The starting design was a nanobody (VHH) of 126 residues, set against a bacterial MerR family DNA-binding transcriptional regulator.

Target sequence: MGNDVTPLTLGNYLTVGEAAETLGVSRSTLRNWDKAGKLKPYRHPVNGYRLYSRNELETLLKVVQSTQ

Starting design: QVQLQESGGGLVMTGGSLRLSCAVSGRSVDDLNTAWFRQAPGKEREFVSGMIDILNVAYSADSVKDRFTISRDKTKNTVYLQMNSLKPEDTAVYYCAATKSVLPLLKRLRSGESYWGQGTQVTVSS

Predicted complex (target, then binder):
Amino acid sequence: MGNDVTPLTLGNYLTVGEAAETLGVSRSTLRNWDKAGKLKPYRHPVNGYRLYSRNELETLLKVVQSTQ
Amino acid sequence: QVQLQESGGGLVMTGGSLRLSCAVSGRSVDDLNTAWFRQAPGKEREFVSGMIDILNVAYSADSVKDRFTISRDKTKNTVYLQMNSLKPEDTAVYYCAATKSVLPLLKRLRSGESYWGQGTQVTVSS
């Protein structure tokens, strides 16, 4: 969950679970990266859930894929 | 507070090699995303090579990826840029940069929090 209507439309953002699946890591890894400041999510303004930009994660994956 | 200090620039002939160093203080190189940028006179600063902490990968701009390699030495807490097969078009001031978060680096440091060195001049002559 962690969905937002505007400007954080559901199509542009991923929950922590969706982001973890996308990056091939655990939810705990994403939370640890957030706490360490290494990959910062946005926060849903009402419920505080972590939201990850689809575009930003896709850019990260393209960099990784281009190197191996 | 993270501080960066470049060294190793100079004059080199076309086809030559040079290694730039970036001494990091205030945080381990293993806990930072690091990158090299360059700026030639009258041109915009451009990305050269970077190293993404969370996935431990290095990558370079297409124009230099066969010739330049970014690396780091944890013992000396230093980032390096090995530049081989240098061309006159590589002439520029080279800057070391670092970020704690990966996203500013993916945006080529156009936005977000980042740390920068003072720059070191590399001049490649015919």

Residues are numbered sequentially along each chain, without an antibody numbering scheme. All structures and binding outcomes described here were computed, and none was measured.

In the binder's CDR2, Ile52, Leu55 and Tyr59 covered a helical face of the target formed by Leu60, Val63 and Val64. Binder Ile54 lay against target Trp33, Lys38 and Leu39, and binder Asp53 formed a salt bridge with Lys38. In CDR3, Ser101 and Val102 hydrogen-bonded to the backbone of a target loop at Gly37 and Lys38. Binder Leu103 touched target Leu39 and Glu56, Leu106 rested on Thr59 and Leu60, and Lys107 paired with Glu56. Each variant was compared with the parent sequence, meaning the best design up to that point.

Binding was examined for the L55F variant, and the predicted result was a gain over the starting design. In CDR2, Leu55 had reached target Leu60 and Val64; phenylalanine kept both and extended to Leu23 and Trp33, while binder Val57 met target Thr67. The larger ring probably filled this hydrophobic patch more completely. The swap was carried forward.

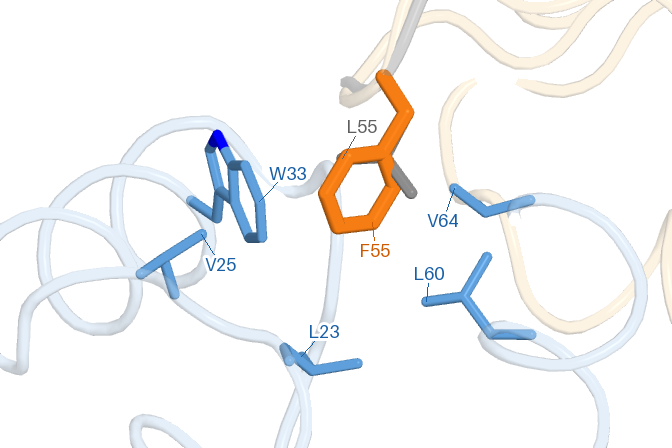
The L55F swap near target Leu23, Val25, Trp33, Leu60 and Val64, with the old side chain gray, the new one orange and target residues blue. Dashes in these pictures mark polar contacts in a single prediction; a bond that most other predictions lack is treated as absent in the text.

Given V57K, predicted binding stayed about level. This CDR2 position retained target Val64 but exchanged contact with Thr67 for a hydrogen bond to the Ser66 backbone. Binder Leu106 gained target Val63, whereas Ile54 lost Leu39 and Phe55 lost Leu23. These changes may have offset one another, and the parent sequence stood.

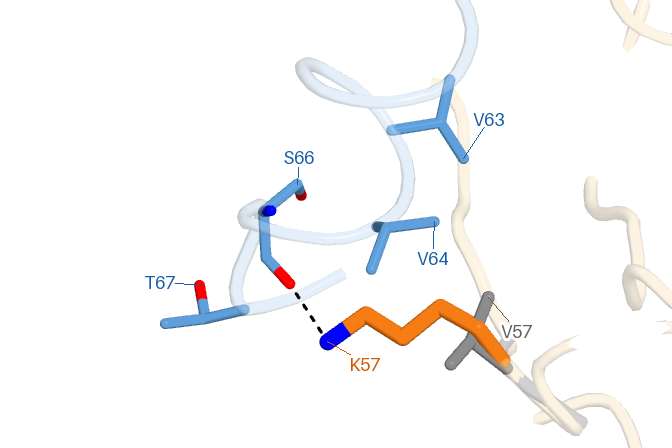
The V57K swap beside target Val63, Val64, Ser66 and Thr67.

Carrying S101G, the binder was predicted to attach far less firmly. Ser101 had hydrogen-bonded to the backbone of target Lys38, and with glycine the complex could not be modelled reliably. Removing the side chain may have cost that bond and made CDR3 too flexible. Serine was retained.

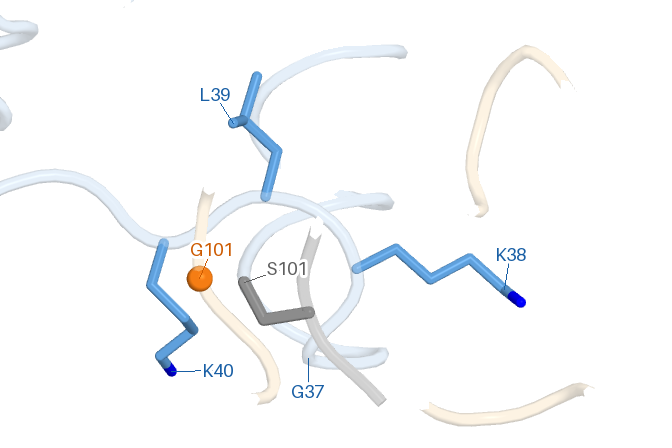
The S101G swap beside target Gly37, Lys38, Leu39 and Lys40.

When F55Y and L103E were made together, computed binding went down sharply. No dependable placement emerged to replace the contacts of binder Phe55 with the hydrophobic patch, or of Leu103 with target Leu39 and Glu56. A hydroxyl among nonpolar residues and a carboxylate near Glu56 could each be unfavorable, but their effects were not separated. Both were discarded.

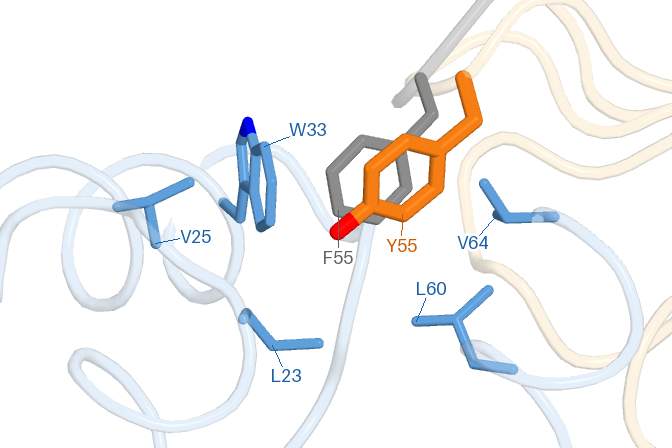
The F55Y swap near target Leu23, Val25, Trp33, Leu60 and Val64.

Versus the parent sequence, the variant with S101N and R108G was predicted to bind better. Where serine had bonded to the backbone of target Lys38, Asn101 lay against Lys40, hydrogen-bonded to its backbone and made a main-chain bond with Gly37. Binder position 108 had no persistent target contact before or after. Better anchoring to the loop was plausible, although neither swap was tested alone. Both entered the parent sequence.

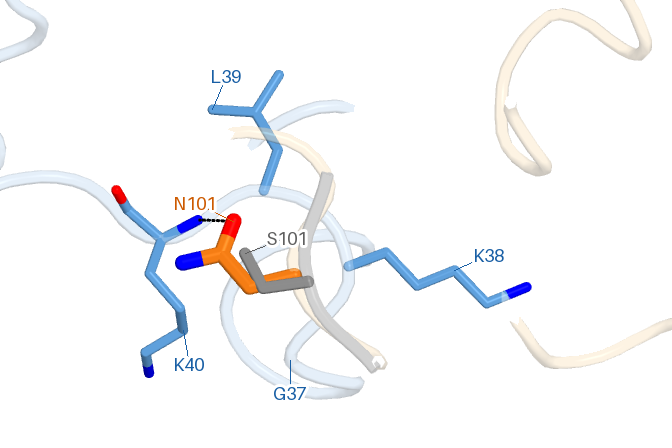
The S101N swap beside target Gly37, Lys38, Leu39 and Lys40.

For L103F, the predicted result was a loss relative to the parent sequence. Binder Leu103 had touched target Glu56 in this parent, and phenylalanine reached Leu39 as well. The extra contact brought no benefit, perhaps because the rigid ring fitted less comfortably there. Leucine stayed.

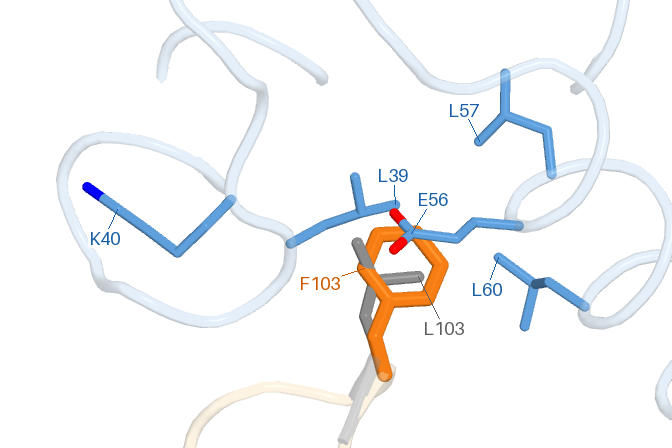
The L103F swap near target Leu39, Lys40, Glu56, Leu57 and Leu60.

With E113Y, modelled binding dropped steeply. Neither residue at this CDR3 position held a lasting contact with the target. Binder Asp31 gained a salt bridge to target Lys38, and binder Lys107 lost its packing against Glu56, but these shifts did not readily explain so large a loss. The swap was rejected.

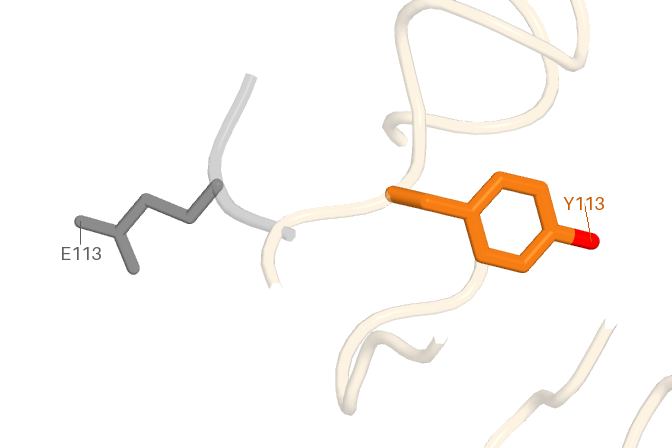
The E113Y swap, with the old binder laid onto the new pose and no target residue close enough to draw.

Bearing F55Y and L106M, the binder was expected to attach much less firmly. Tyr55 kept target Leu60 and Val64 and hydrogen-bonded to the Leu23 backbone, but lost Trp33. Met106 added target Val63 to the Thr59 and Leu60 contacts of leucine. Both tyrosine variants had fared badly, suggesting that the patch disfavored a hydroxyl, although each included a second swap. The parent sequence was kept.

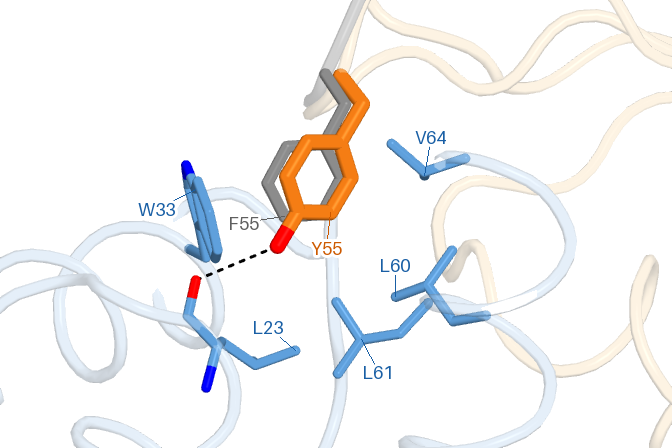
The F55Y swap near target Leu23, Trp33, Leu60, Leu61 and Val64.

When V57K was combined with L103F, predicted binding went down substantially. Lys57 kept target Val64 and lost Thr67, Phe103 added Leu39 and Leu57 to its Glu56 contact, and binder Leu106 gained Val63. The earlier single swaps pointed to the phenylalanine as the likelier liability, though the contacts did not account for the size of the drop. Neither swap was adopted.

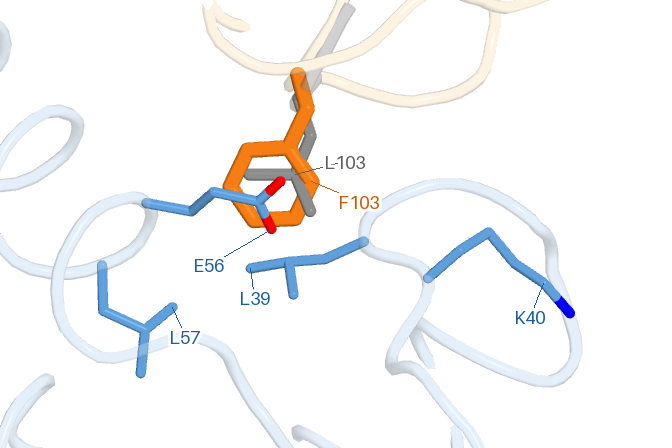
The L103F swap near target Leu39, Lys40, Glu56 and Leu57.

Against the parent sequence, K100N was predicted to bind about equally well. In CDR3, Lys100 had only grazed target Ala36, Gly37 and Lys38. Asparagine hydrogen-bonded to the backbone of Ala36 and Gly37, and both bonded to and leaned against Lys38. Binder Asp31 gained a salt bridge and a backbone hydrogen bond with Lys38, but binder Arg27 also came near that like charge. Repulsion and the cost of displacing water may have cancelled the new bonds, and Lys100 remained.

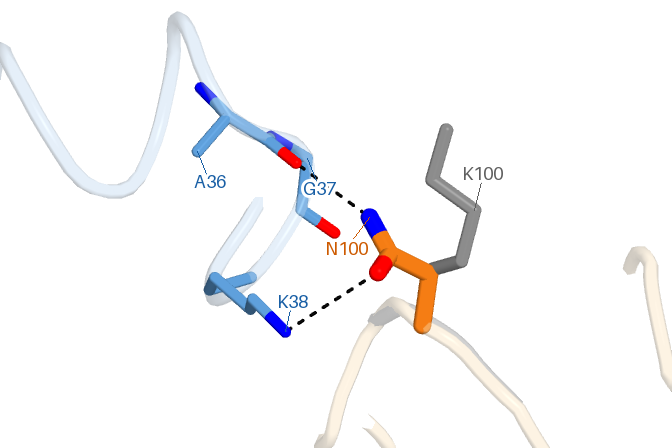
The K100N swap beside target Ala36, Gly37 and Lys38.

The N56D variant gave a prediction of near parity with the parent sequence. Although it lay in CDR2 between binder Phe55 and Val57, neither residue engaged the target consistently, so the added charge probably had little to act on. The swap was not carried forward.

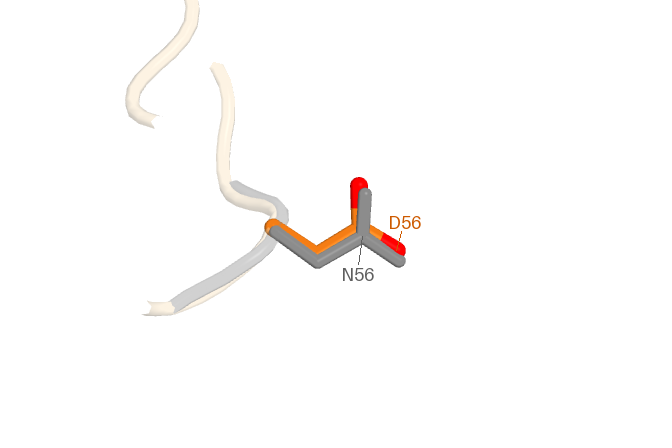
The N56D swap, with no target residue near enough to be drawn.

Given L106I, computed binding dropped. Isoleucine touched target Thr59 and Leu60 just as leucine had, so the contacts offered no explanation. Branching closer to the backbone may have suited this part of CDR3 less well. Leucine was retained.

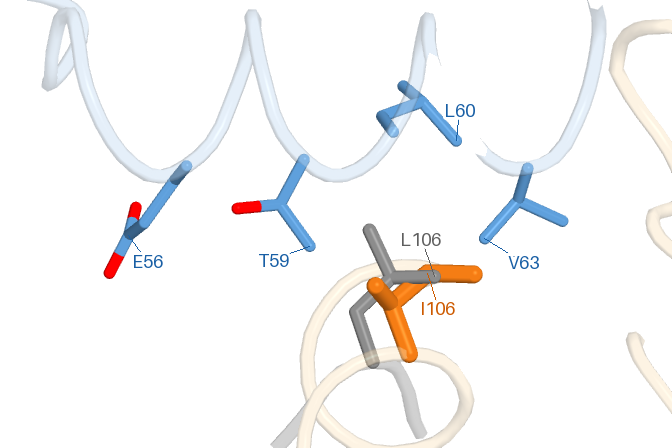
The L106I swap beside target Glu56, Thr59, Leu60 and Val63.

Carrying S114D, the binder was predicted to attach less firmly. This CDR3 position made no stable target contact as either serine or aspartate, leaving an indirect effect on the loop as one possible cause. The parent sequence was unchanged.

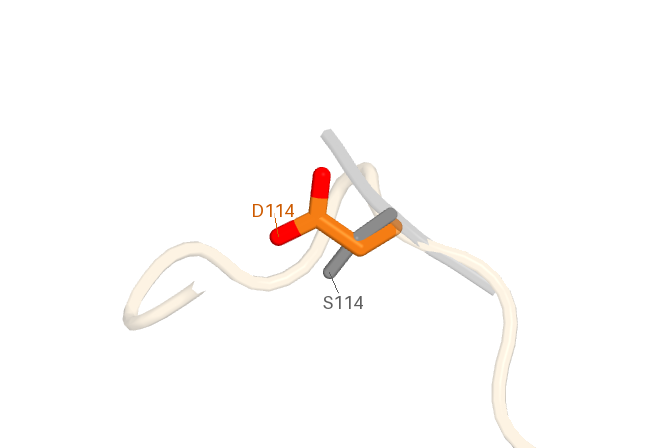
The S114D swap, with no target residue within drawing distance.

When K100I was made, predicted binding went up. Isoleucine settled against target Gly37, which lysine had merely brushed, and binder Asp31 formed a salt bridge with target Lys38. That bridge had also appeared with K100N and E113Y without a gain. A nonpolar side chain covering the exposed glycine was therefore the more plausible advantage. The swap joined the parent sequence.

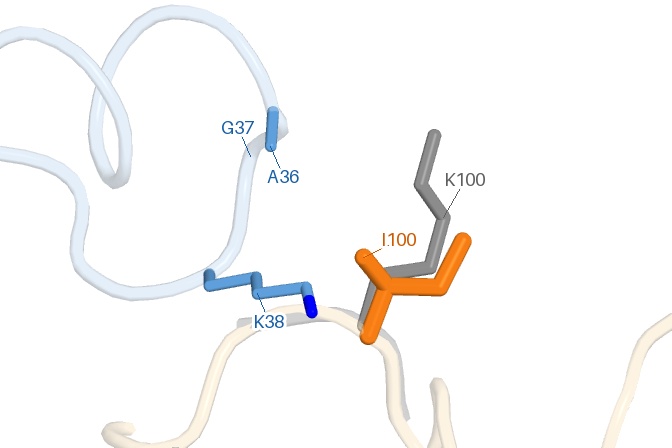
The K100I swap beside target Ala36, Gly37 and Lys38.

Versus this new parent sequence, V57K with L103F was predicted to bind worse. Lys57 kept target Val64 and traded Thr67 for Val63 and a hydrogen bond to the Ser66 backbone. Phe103 touched the same Leu39 and Glu56 as leucine. Binder Phe55 shifted from target Leu23 to Val25, and binder Asp53 pressed against Lys38. A poorly fitting ring at 103 remained the likelier cause, and the pair was discarded.

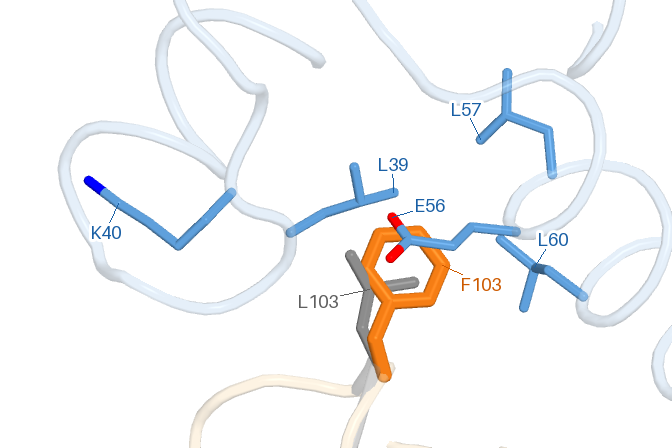
The L103F swap near target Leu39, Lys40, Glu56, Leu57 and Leu60.

For the variant with I100A and L103F, the computed result was a large loss. Ala100 only skimmed target Gly37 and Lys38, giving up the closer contact of isoleucine with Gly37, while Phe103 added target Leu57 to Leu39 and Glu56. Lost coverage of the loop may have compounded the cost of phenylalanine, but alanine was not tested alone. Neither swap was kept.

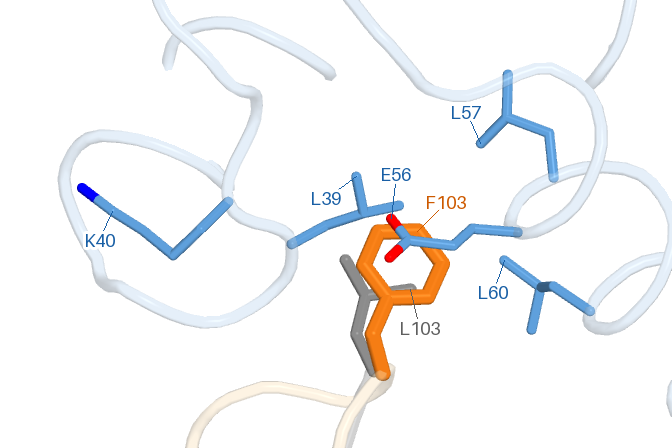
The L103F swap among target Leu39, Lys40, Glu56, Leu57 and Leu60.

With V57K alone, predicted binding stayed roughly level. Lys57 again held target Val64 and replaced Thr67 with Val63 and a bond to the Ser66 backbone, as binder Phe55 moved from Leu23 to Val25. Since these shifts were neutral here, L103F probably drove the loss when the two were paired on this parent. Valine remained.

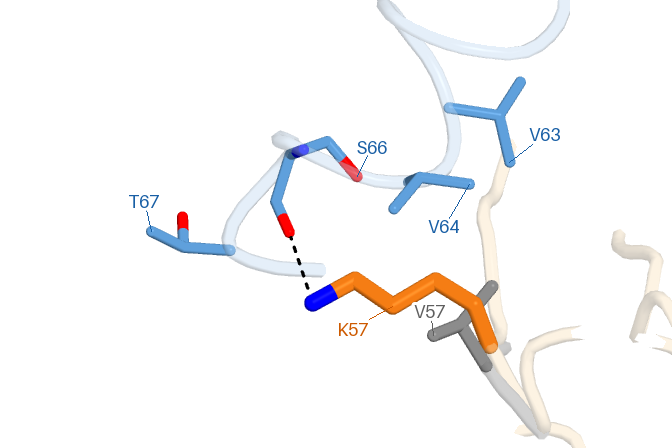
The V57K swap beside target Val63, Val64, Ser66 and Thr67.

The best design overall carried L55F, K100I, S101N and R108G. It was predicted to bind far better than the starting design, with moderate confidence in the modelled interface.

Final design: QVQLQESGGGLVMTGGSLRLSCAVSGRSVDDLNTAWFRQAPGKEREFVSGMIDIFNVAYSADSVKDRFTISRDKTKNTVYLQMNSLKPEDTAVYYCAATINVLPLLKGLRSGESYWGQGTQVTVSS

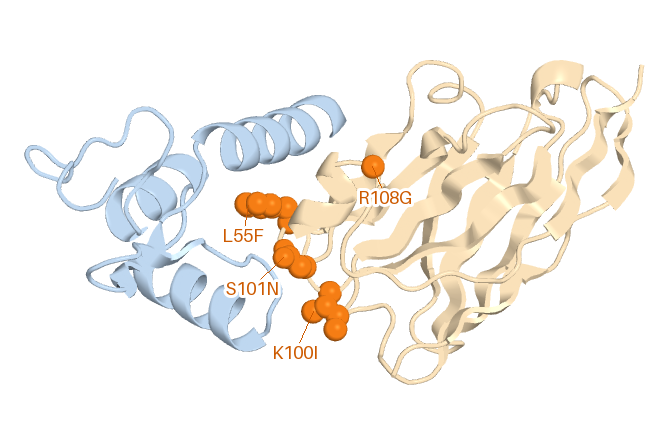
The whole final complex, with the target pale blue, the binder pale orange and side chains that differ from the start as orange spheres.

The predictions favored a nonpolar CDR2 surface, with Phe55 in the patch formed by target Leu23, Trp33, Leu60 and Val64. Binder Ile54 against Trp33 and Leu39, and Ile52 and Tyr59 on Val63, supported it but were never varied. Along the target loop, the models preferred a sizeable hydrophobic residue at binder position 100 over Gly37, and a small polar residue at 101, with asparagine doing best in the company of Gly108. Binder Val102 supplied backbone pairing with target Lys38. Leucine was preferred at binder positions 103 and 106, against target Leu39, Glu56, Thr59 and Leu60. Salt bridges ran from binder Asp31 and Asp53 to target Lys38, and from Lys107 to Glu56.

Aspartate at binder position 56, lysine at 57 and asparagine in place of Lys100 were tolerated without predicted benefit. The models argued against glycine at 101, phenylalanine at 103 and isoleucine at 106, and against E113Y and S114D despite their lack of target contact. Tyrosine at 55, alanine at 100, glutamate at 103 and methionine at 106 appeared only in unfavorable pairs, so the case against each was less certain. Overall, the predictions favored closely fitting nonpolar side chains and a well-anchored CDR3, and added contacts alone did not ensure a gain.